A tryptophan sits on a strand of the chloroplast ribosomal protein uL16c from Barbarea verna, among prolines, valines, a tyrosine and a few charged residues. That patch is the target of this nanobody design.

Target sequence: MLSPKRTRFRKQHRGRLKGISSRGNRICFGRYALQTLEPAWITSRQIEAGRRAMTRNVRRGGKIWVRIFPDKPVTVRPAETRMGSGKGSPEYWVAVVKPGKILYEMGGVPENIARKAISIAASKMPIKTQFIISE

Starting nanobody: QVQLVESGGGLVQAGGSLRLSCGASGTGFSVVVMGWYRQASGKQRELVASIFIGGDAFYADSVKGRFTISRDNAKNTVYLQMNSLKPEDTAVYYCKAQIRTSRGLYDYWGQGTQVTVSS

Predicted starting complex, target first:
Amino acid sequence: MLSPKRTRFRKQHRGRLKGISSRGNRICFGRYALQTLEPAWITSRQIEAGRRAMTRNVRRGGKIWVRIFPDKPVTVRPAETRMGSGKGSPEYWVAVVKPGKILYEMGGVPENIARKAISIAASKMPIKTQFIISE
Amino acid sequence: QVQLVESGGGLVQAGGSLRLSCGASGTGFSVVVMGWYRQASGKQRELVASIFIGGDAFYADSVKGRFTISRDNAKNTVYLQMNSLKPEDTAVYYCKAQIRTSRGLYDYWGQGTQVTVSS
Repeated sequence: MLSPKRTRFRKQHRGRLKGISSRGNRICFGRYALQTLEPAWITSRQIEAGRRAMTRNVRRGGKIWVRIFPDKPVTVRPAETRMGSGKGSPEYWVAVVKPGKILYEMGGVPENIARKAISIAASKMPIKTQFIISE
Repeated sequence: QVQLVESGGGLVQAGGSLRLSCGASGTGFSVVVMGWYRQASGKQRELVASIFIGGDAFYADSVKGRFTISRDNAKNTVYLQMNSLKPEDTAVYYCKAQIRTSRGLYDYWGQGTQVTVSS
């Protein structure tokens, strides 16, 4: 178990909250971002697919921030004809997003690299998104 | 398995009103998000309005104040009340739902219903 996140070490929780919009709809860390245009649940697999796509396309020199976390568990109850002895463990995890939510940020790369990497991440999403640049 | 059926489209004069409905039929699912999209001839499909199961609604800027989305969760049905219709609202209107099933989370589309607004 990694303990630094549970201690007051580095005080990362407070610093990050200070720099983040309460609605999560503004760029906070990088120069470039992927923003939602529709509401949806986005699965942890979709989030990871987008992250991996961005990482492959900026290999080194770039920085990626993942602005959403799939904190909502979704359980699938067994069909009525199956045993009910299942634990009720989550089948998958989702993030609930509204239009305008920032999914990812990227910095430390030229715009053409960021646009390509982010467009591939966008293709992993179940909804319409847009590429945006910090001003 | 899950089917979305739209109804309520038709021909109406500018300034008129229509009410669209879309029902999700089937068993073993729950609806997460439902919404309406439209596609005018020669254009890309665009979001018109959508609503979460909890009632939060979202609208395209072009329809705010004129259209109202609502849902009946017991019937898995969504409604779009379209008032003050304009010729530019002419399009095929599609219902879309994000649906949780025993196999996962999936998107479903209806077949579409034509709305025509004459000047």

All structures and binding effects here are a model's predictions, and none has been measured. Numbering is sequential along each chain, with no antibody scheme.

At the start, the binder's Val32 (CDR1) and Gln98 and Leu105 (CDR3) meet that tryptophan, Trp41. In CDR2, Ser50, Phe52 and Phe58 gather around the target's Pro39, and Asp56 pairs with its Lys98. The binder's Tyr37 and Lys96 hold the target's Glu38. Each variant makes one or more swaps in the parent, the best design so far.

Q: Imagine a variant that differs only by D107I. How does its affinity compare?

A: It is predicted to be higher, and this becomes the parent. Old and new CDR3 side chains both just graze the target's Pro126, while the binder's Leu47 loses contact with the target's Glu38. Shedding a charge beside a nonpolar ring may help, but the contacts don't explain the gain.

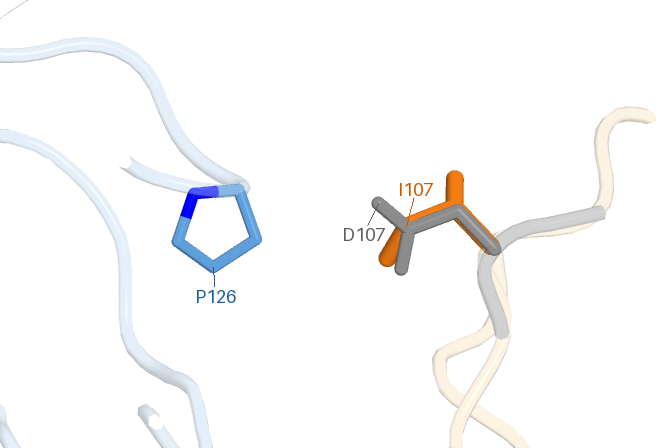
D107I beside Pro126, with the old side chain gray, the new one orange and target residues blue. Here and below, any dashes link polar atoms that lie close in one sampled model; the discussion ignores those that don't recur across predictions.

Q: Does the variant with F52N, G104R and L105W lose affinity?

A: Yes, the predicted loss is large, and the model cannot place the binder reliably. Phe52 had covered the target's Pro39, Ala40 and Val96, a nonpolar surface that probably suits asparagine poorly. The other swaps add bulk near the target's Tyr92 and Trp41, so blame can't be assigned.

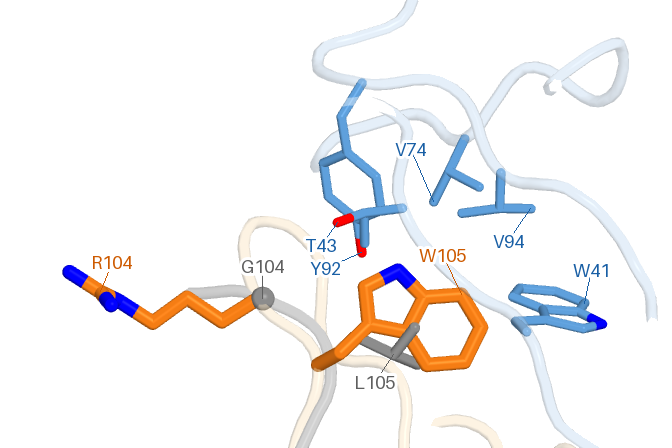
L105W and G104R laid onto the parent's pose, near the target's Trp41, Thr43 and Tyr92.

Q: Is Q98W affinity-enhancing, affinity-reducing or neutral?

A: Sharply reducing in the model, with no trustworthy binding position. The binder's Gln98 lay against the target's Trp41 and hydrogen-bonded to its backbone. A bulky indole probably can't fit there and reproduce that bond.

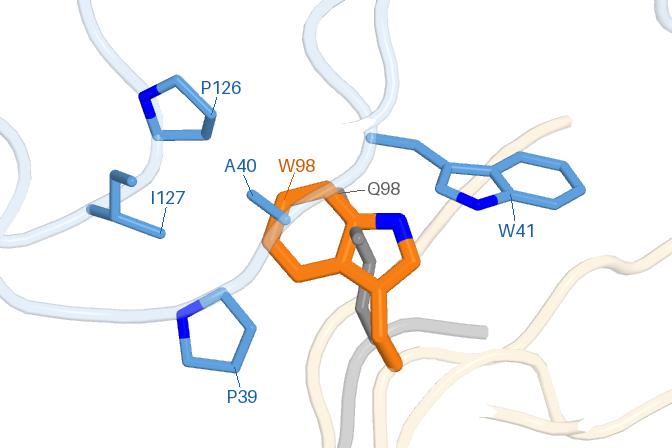
Q98W near the target's Pro39, Ala40 and Trp41.

Q: Is the S102R variant a stronger binder?

A: No, it is predicted to be equivalent, so the parent stays. Serine and arginine alike only brush the target's Val76 from CDR3.

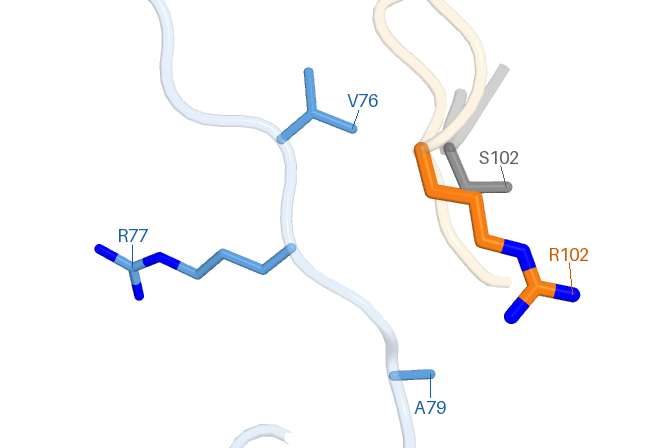
S102R near the target's Val76, Arg77 and Ala79.

Q: Suppose we combine V33L, T101I and L105F. What happens to affinity?

A: Computed affinity is roughly unchanged, and the swaps are dropped. Phe105 spreads from the target's Trp41 to Thr43, Val74, Tyr92 and Val94. Leu33 settles against the target's Pro39, and the binder's Arg103 bonds with the target's Glu91 and Tyr92. But Ile101 drifts free, and the binder's Ser50 and Phe58 leave Pro39, so gains and losses may cancel.

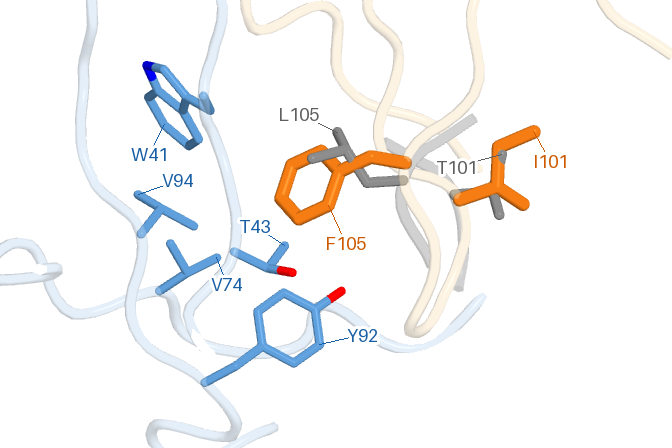
L105F and T101I, with the target's Trp41, Val74, Tyr92 and Val94.

Q: Does R100P cost affinity?

A: No, predicted affinity rises, and this is the new parent. Arg100 rested on the target's Val74, whereas proline only skims Val74, Val76 and Tyr92. Nearby, though, the binder's Thr101 and Gly104 gain backbone hydrogen bonds to Tyr92, and Ile107 closes on the target's Pro126. Proline restricts the backbone and may hold CDR3 in a favorable shape.

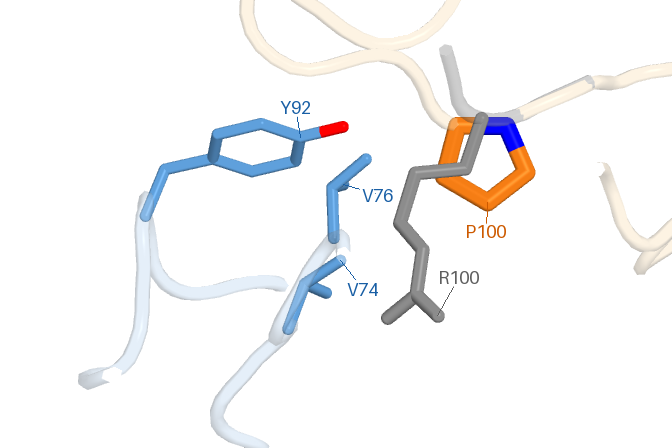
R100P by the target's Val74, Val76 and Tyr92, with the old binder laid onto the new pose.

Q: How would you categorise S102R in this parent?

A: Neutral by prediction, and it is left out. Serine lightly touched the target's Val76, Glu91 and Tyr92. Arginine leans more firmly on Val76, but forms no salt bridge with Glu91.

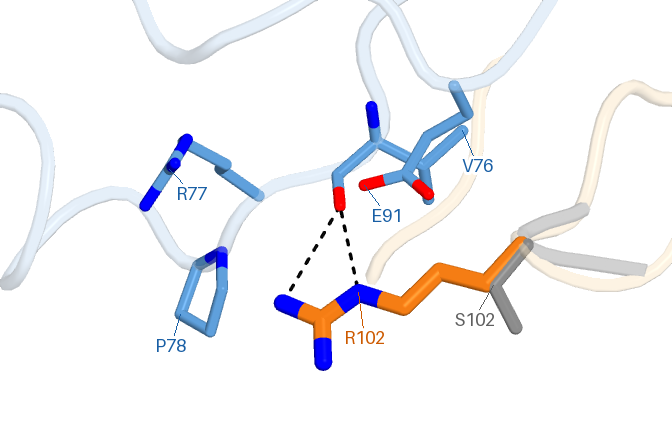
S102R near the target's Val76, Arg77 and Glu91.

Q: Does F52Y bind more strongly than the parent?

A: No, it is modelled as weaker. Tyrosine keeps the target's Pro39 and Val96 and hydrogen-bonds to the backbone of Val97, but loses Ala40. Accommodating the hydroxyl may shift the ring, at a cost the new bond doesn't repay.

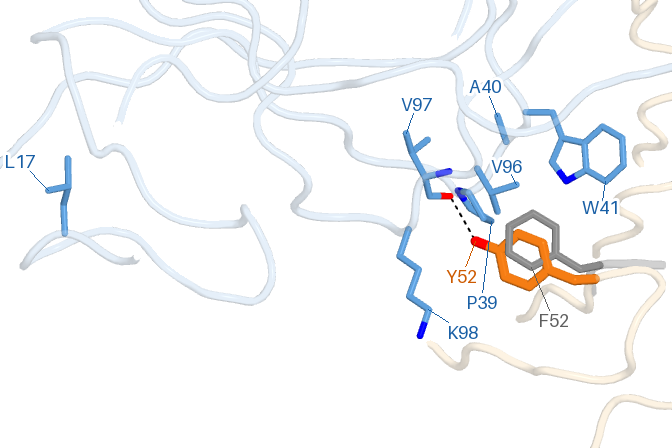
F52Y among the target's Pro39, Ala40, Val96 and Val97.

Q: Picture the parent with only L105W. How does it compare?

A: Expected affinity is comparable, and leucine stays. Tryptophan adds the target's Val74 and Val94 to leucine's Trp41, Thr43 and Tyr92, and the binder's Val33 and Ile53 also reach Trp41. The larger footprint brings no clear benefit.

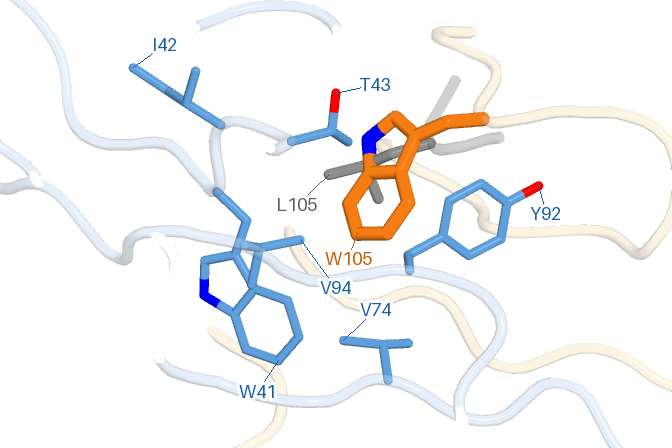
L105W against the target's Trp41, Thr43, Val74, Tyr92 and Val94.

Q: Is affinity lost with S102Q?

A: No, the model has it preserved, and the parent stands. Like arginine, glutamine trades serine's glancing contacts for a firmer one with the target's Val76, to little effect.

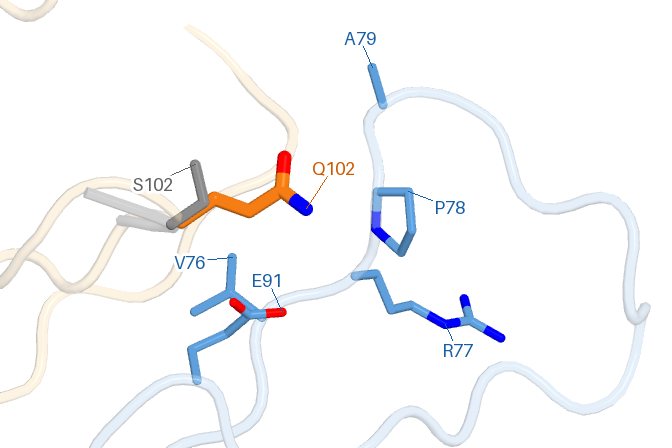
S102Q near the target's Val76, Arg77 and Glu91.

Q: Does D56G enhance affinity, reduce it or leave it alone?

A: It is computed to be neutral and isn't kept. By now the binder's Asp56 only grazes the target's Lys98, so there was probably little to lose. Glycine makes no lasting contact, and the binder's Phe52 slips off the target's Ala40.

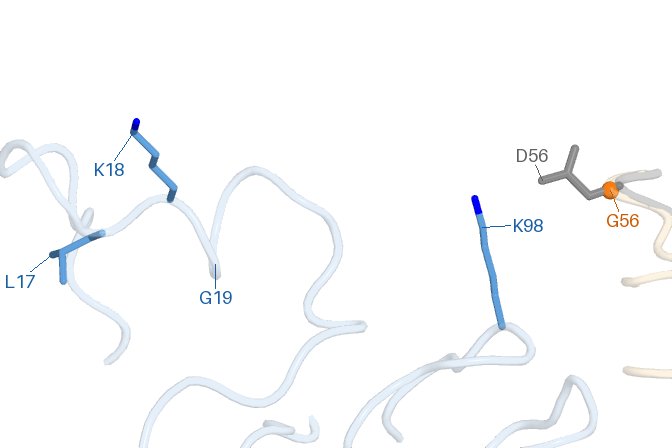
D56G near the target's Lys18 and Lys98.

Q: Do D56E, S102R and L105V together make a stronger binder?

A: Yes, the prediction is stronger, and all three go forward. The longer Glu56 lies along the target's Lys98 and forms a salt bridge. Arg102 rests on the target's Val76, while Val105 keeps Trp41 and Tyr92 but gives up Thr43. The binder's Gln98 adds a hydrogen bond to the backbone of the target's Pro39, though Phe52 and Ile107 lose some packing. S102R was neutral alone, which hints at the other swaps or the combination.

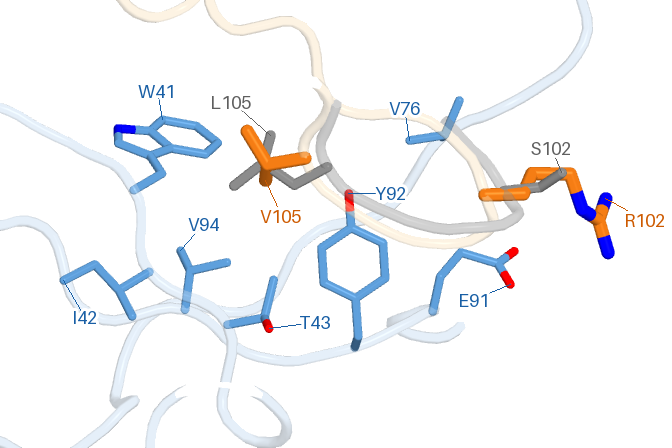
L105V and S102R, with the target's Trp41, Thr43, Val76 and Tyr92.

Q: Imagine E56Q in this parent. Where does affinity land?

A: About level in the model, so glutamate stays. Glutamine loses the salt bridge but still lies against the target's Lys98, which the binder's Phe52 now also meets. The charge pair itself seems dispensable.

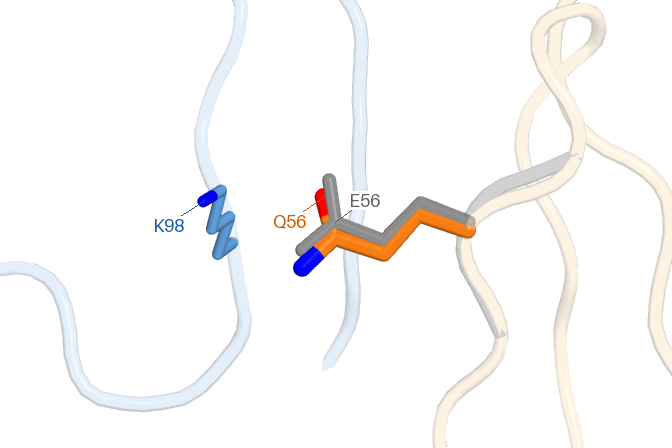
E56Q beside the target's Lys98.

Q: Does the variant with P100D, R103D and V105L lose affinity?

A: Yes, a loss is predicted. Asp100 hydrogen-bonds to the target's Tyr92, but the binder's Thr101 loses its backbone bond there, and Gln98 its bond to the target's Pro39. Asp103 drops arginine's light touch on Tyr92, and Leu105 keeps only the target's Trp41. Removing the proline may loosen CDR3, though the swaps can't be separated.

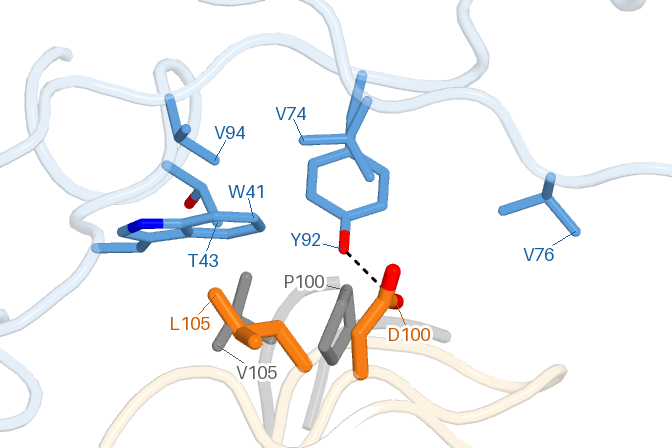
V105L and P100D, with the target's Trp41, Val74 and Tyr92.

Q: Which category fits S50Y: enhancing, reducing or neutral?

A: Predicted neutral, so serine remains. In CDR2, tyrosine extends serine's contact with the target's Pro39 to Pro99, while the binder's Phe58 loses both prolines. One ring seems simply to replace another.

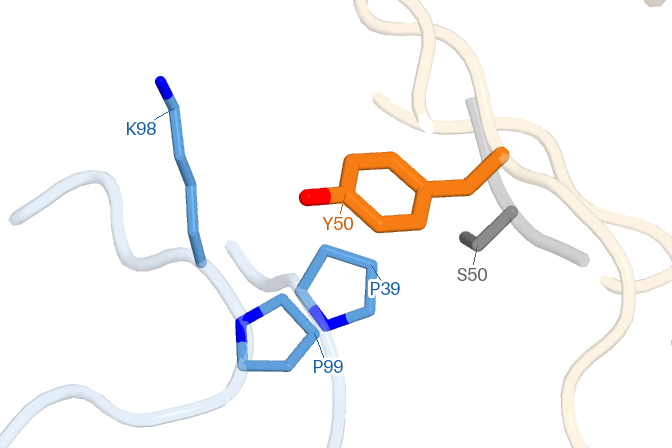
S50Y near the target's Pro39, Lys98 and Pro99.

Q: Is a variant with V32A, V33L and F52L stronger than the parent?

A: No, it is modelled as far weaker. Leu33 presses more closely on the target's Pro39, Ala40 and Trp41, but Ala32 loses Trp41, and Leu52 loses Pro39 and Val96. Shrinking those two nonpolar side chains is the likely cost, though neither is tested alone here.

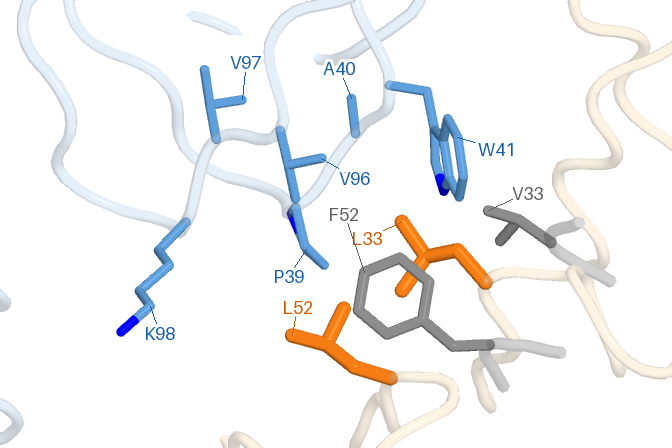
V33L and F52L near the target's Pro39, Ala40, Trp41 and Val96.

Q: Suppose the only swap is V32T. How does affinity compare?

A: Predicted affinity is lower, and valine stays. Threonine has a similar shape and still meets the target's Trp41. It replaces a methyl with a hydroxyl, which probably suits the aromatic surface less well.

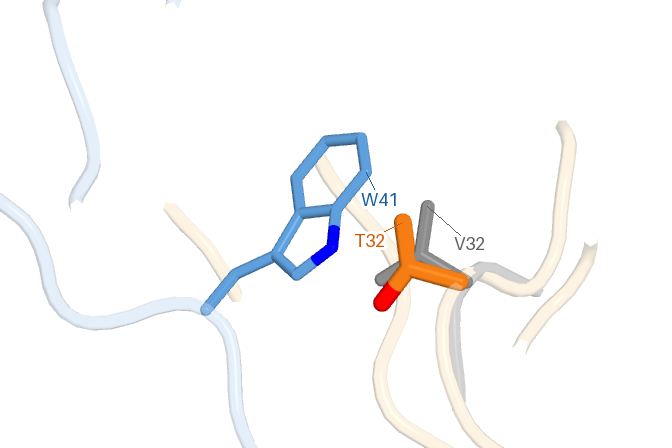
V32T against the target's Trp41.

The best design carries D56E, R100P, S102R, L105V and D107I. It is predicted to bind far better than the start, with a confidently modelled interface.

Final sequence: QVQLVESGGGLVQAGGSLRLSCGASGTGFSVVVMGWYRQASGKQRELVASIFIGGEAFYADSVKGRFTISRDNAKNTVYLQMNSLKPEDTAVYYCKAQIPTRRGVYIYWGQGTQVTVSS

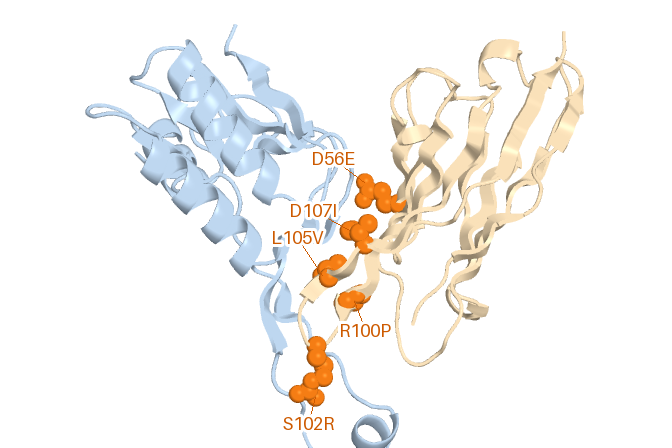
The final complex, with the target pale blue, the binder pale orange and side chains that differ from the start as orange spheres.

So what does this target want? The predictions favor nonpolar cover for its Trp41, Pro39 and Val96: valine at binder position 32, phenylalanine at 52, and a hydrophobic residue at 105, where extra size brings no clear gain. They favor glutamine at 98 for bonding to the target's backbone, proline at 100 with CDR3 backbone bonds to the target's Tyr92, and isoleucine over aspartate at 107.

The binder's Tyr37 and Lys96 still hold the target's Glu38, and Phe58 covers its Pro39, Lys98 and Pro99, though none of these binder positions was varied. Positions 50, 56 and 102 look tolerant. The predictions argue against adding a hydroxyl at 32 or 52, forcing tryptophan into 98, and assuming that more contacts mean tighter binding.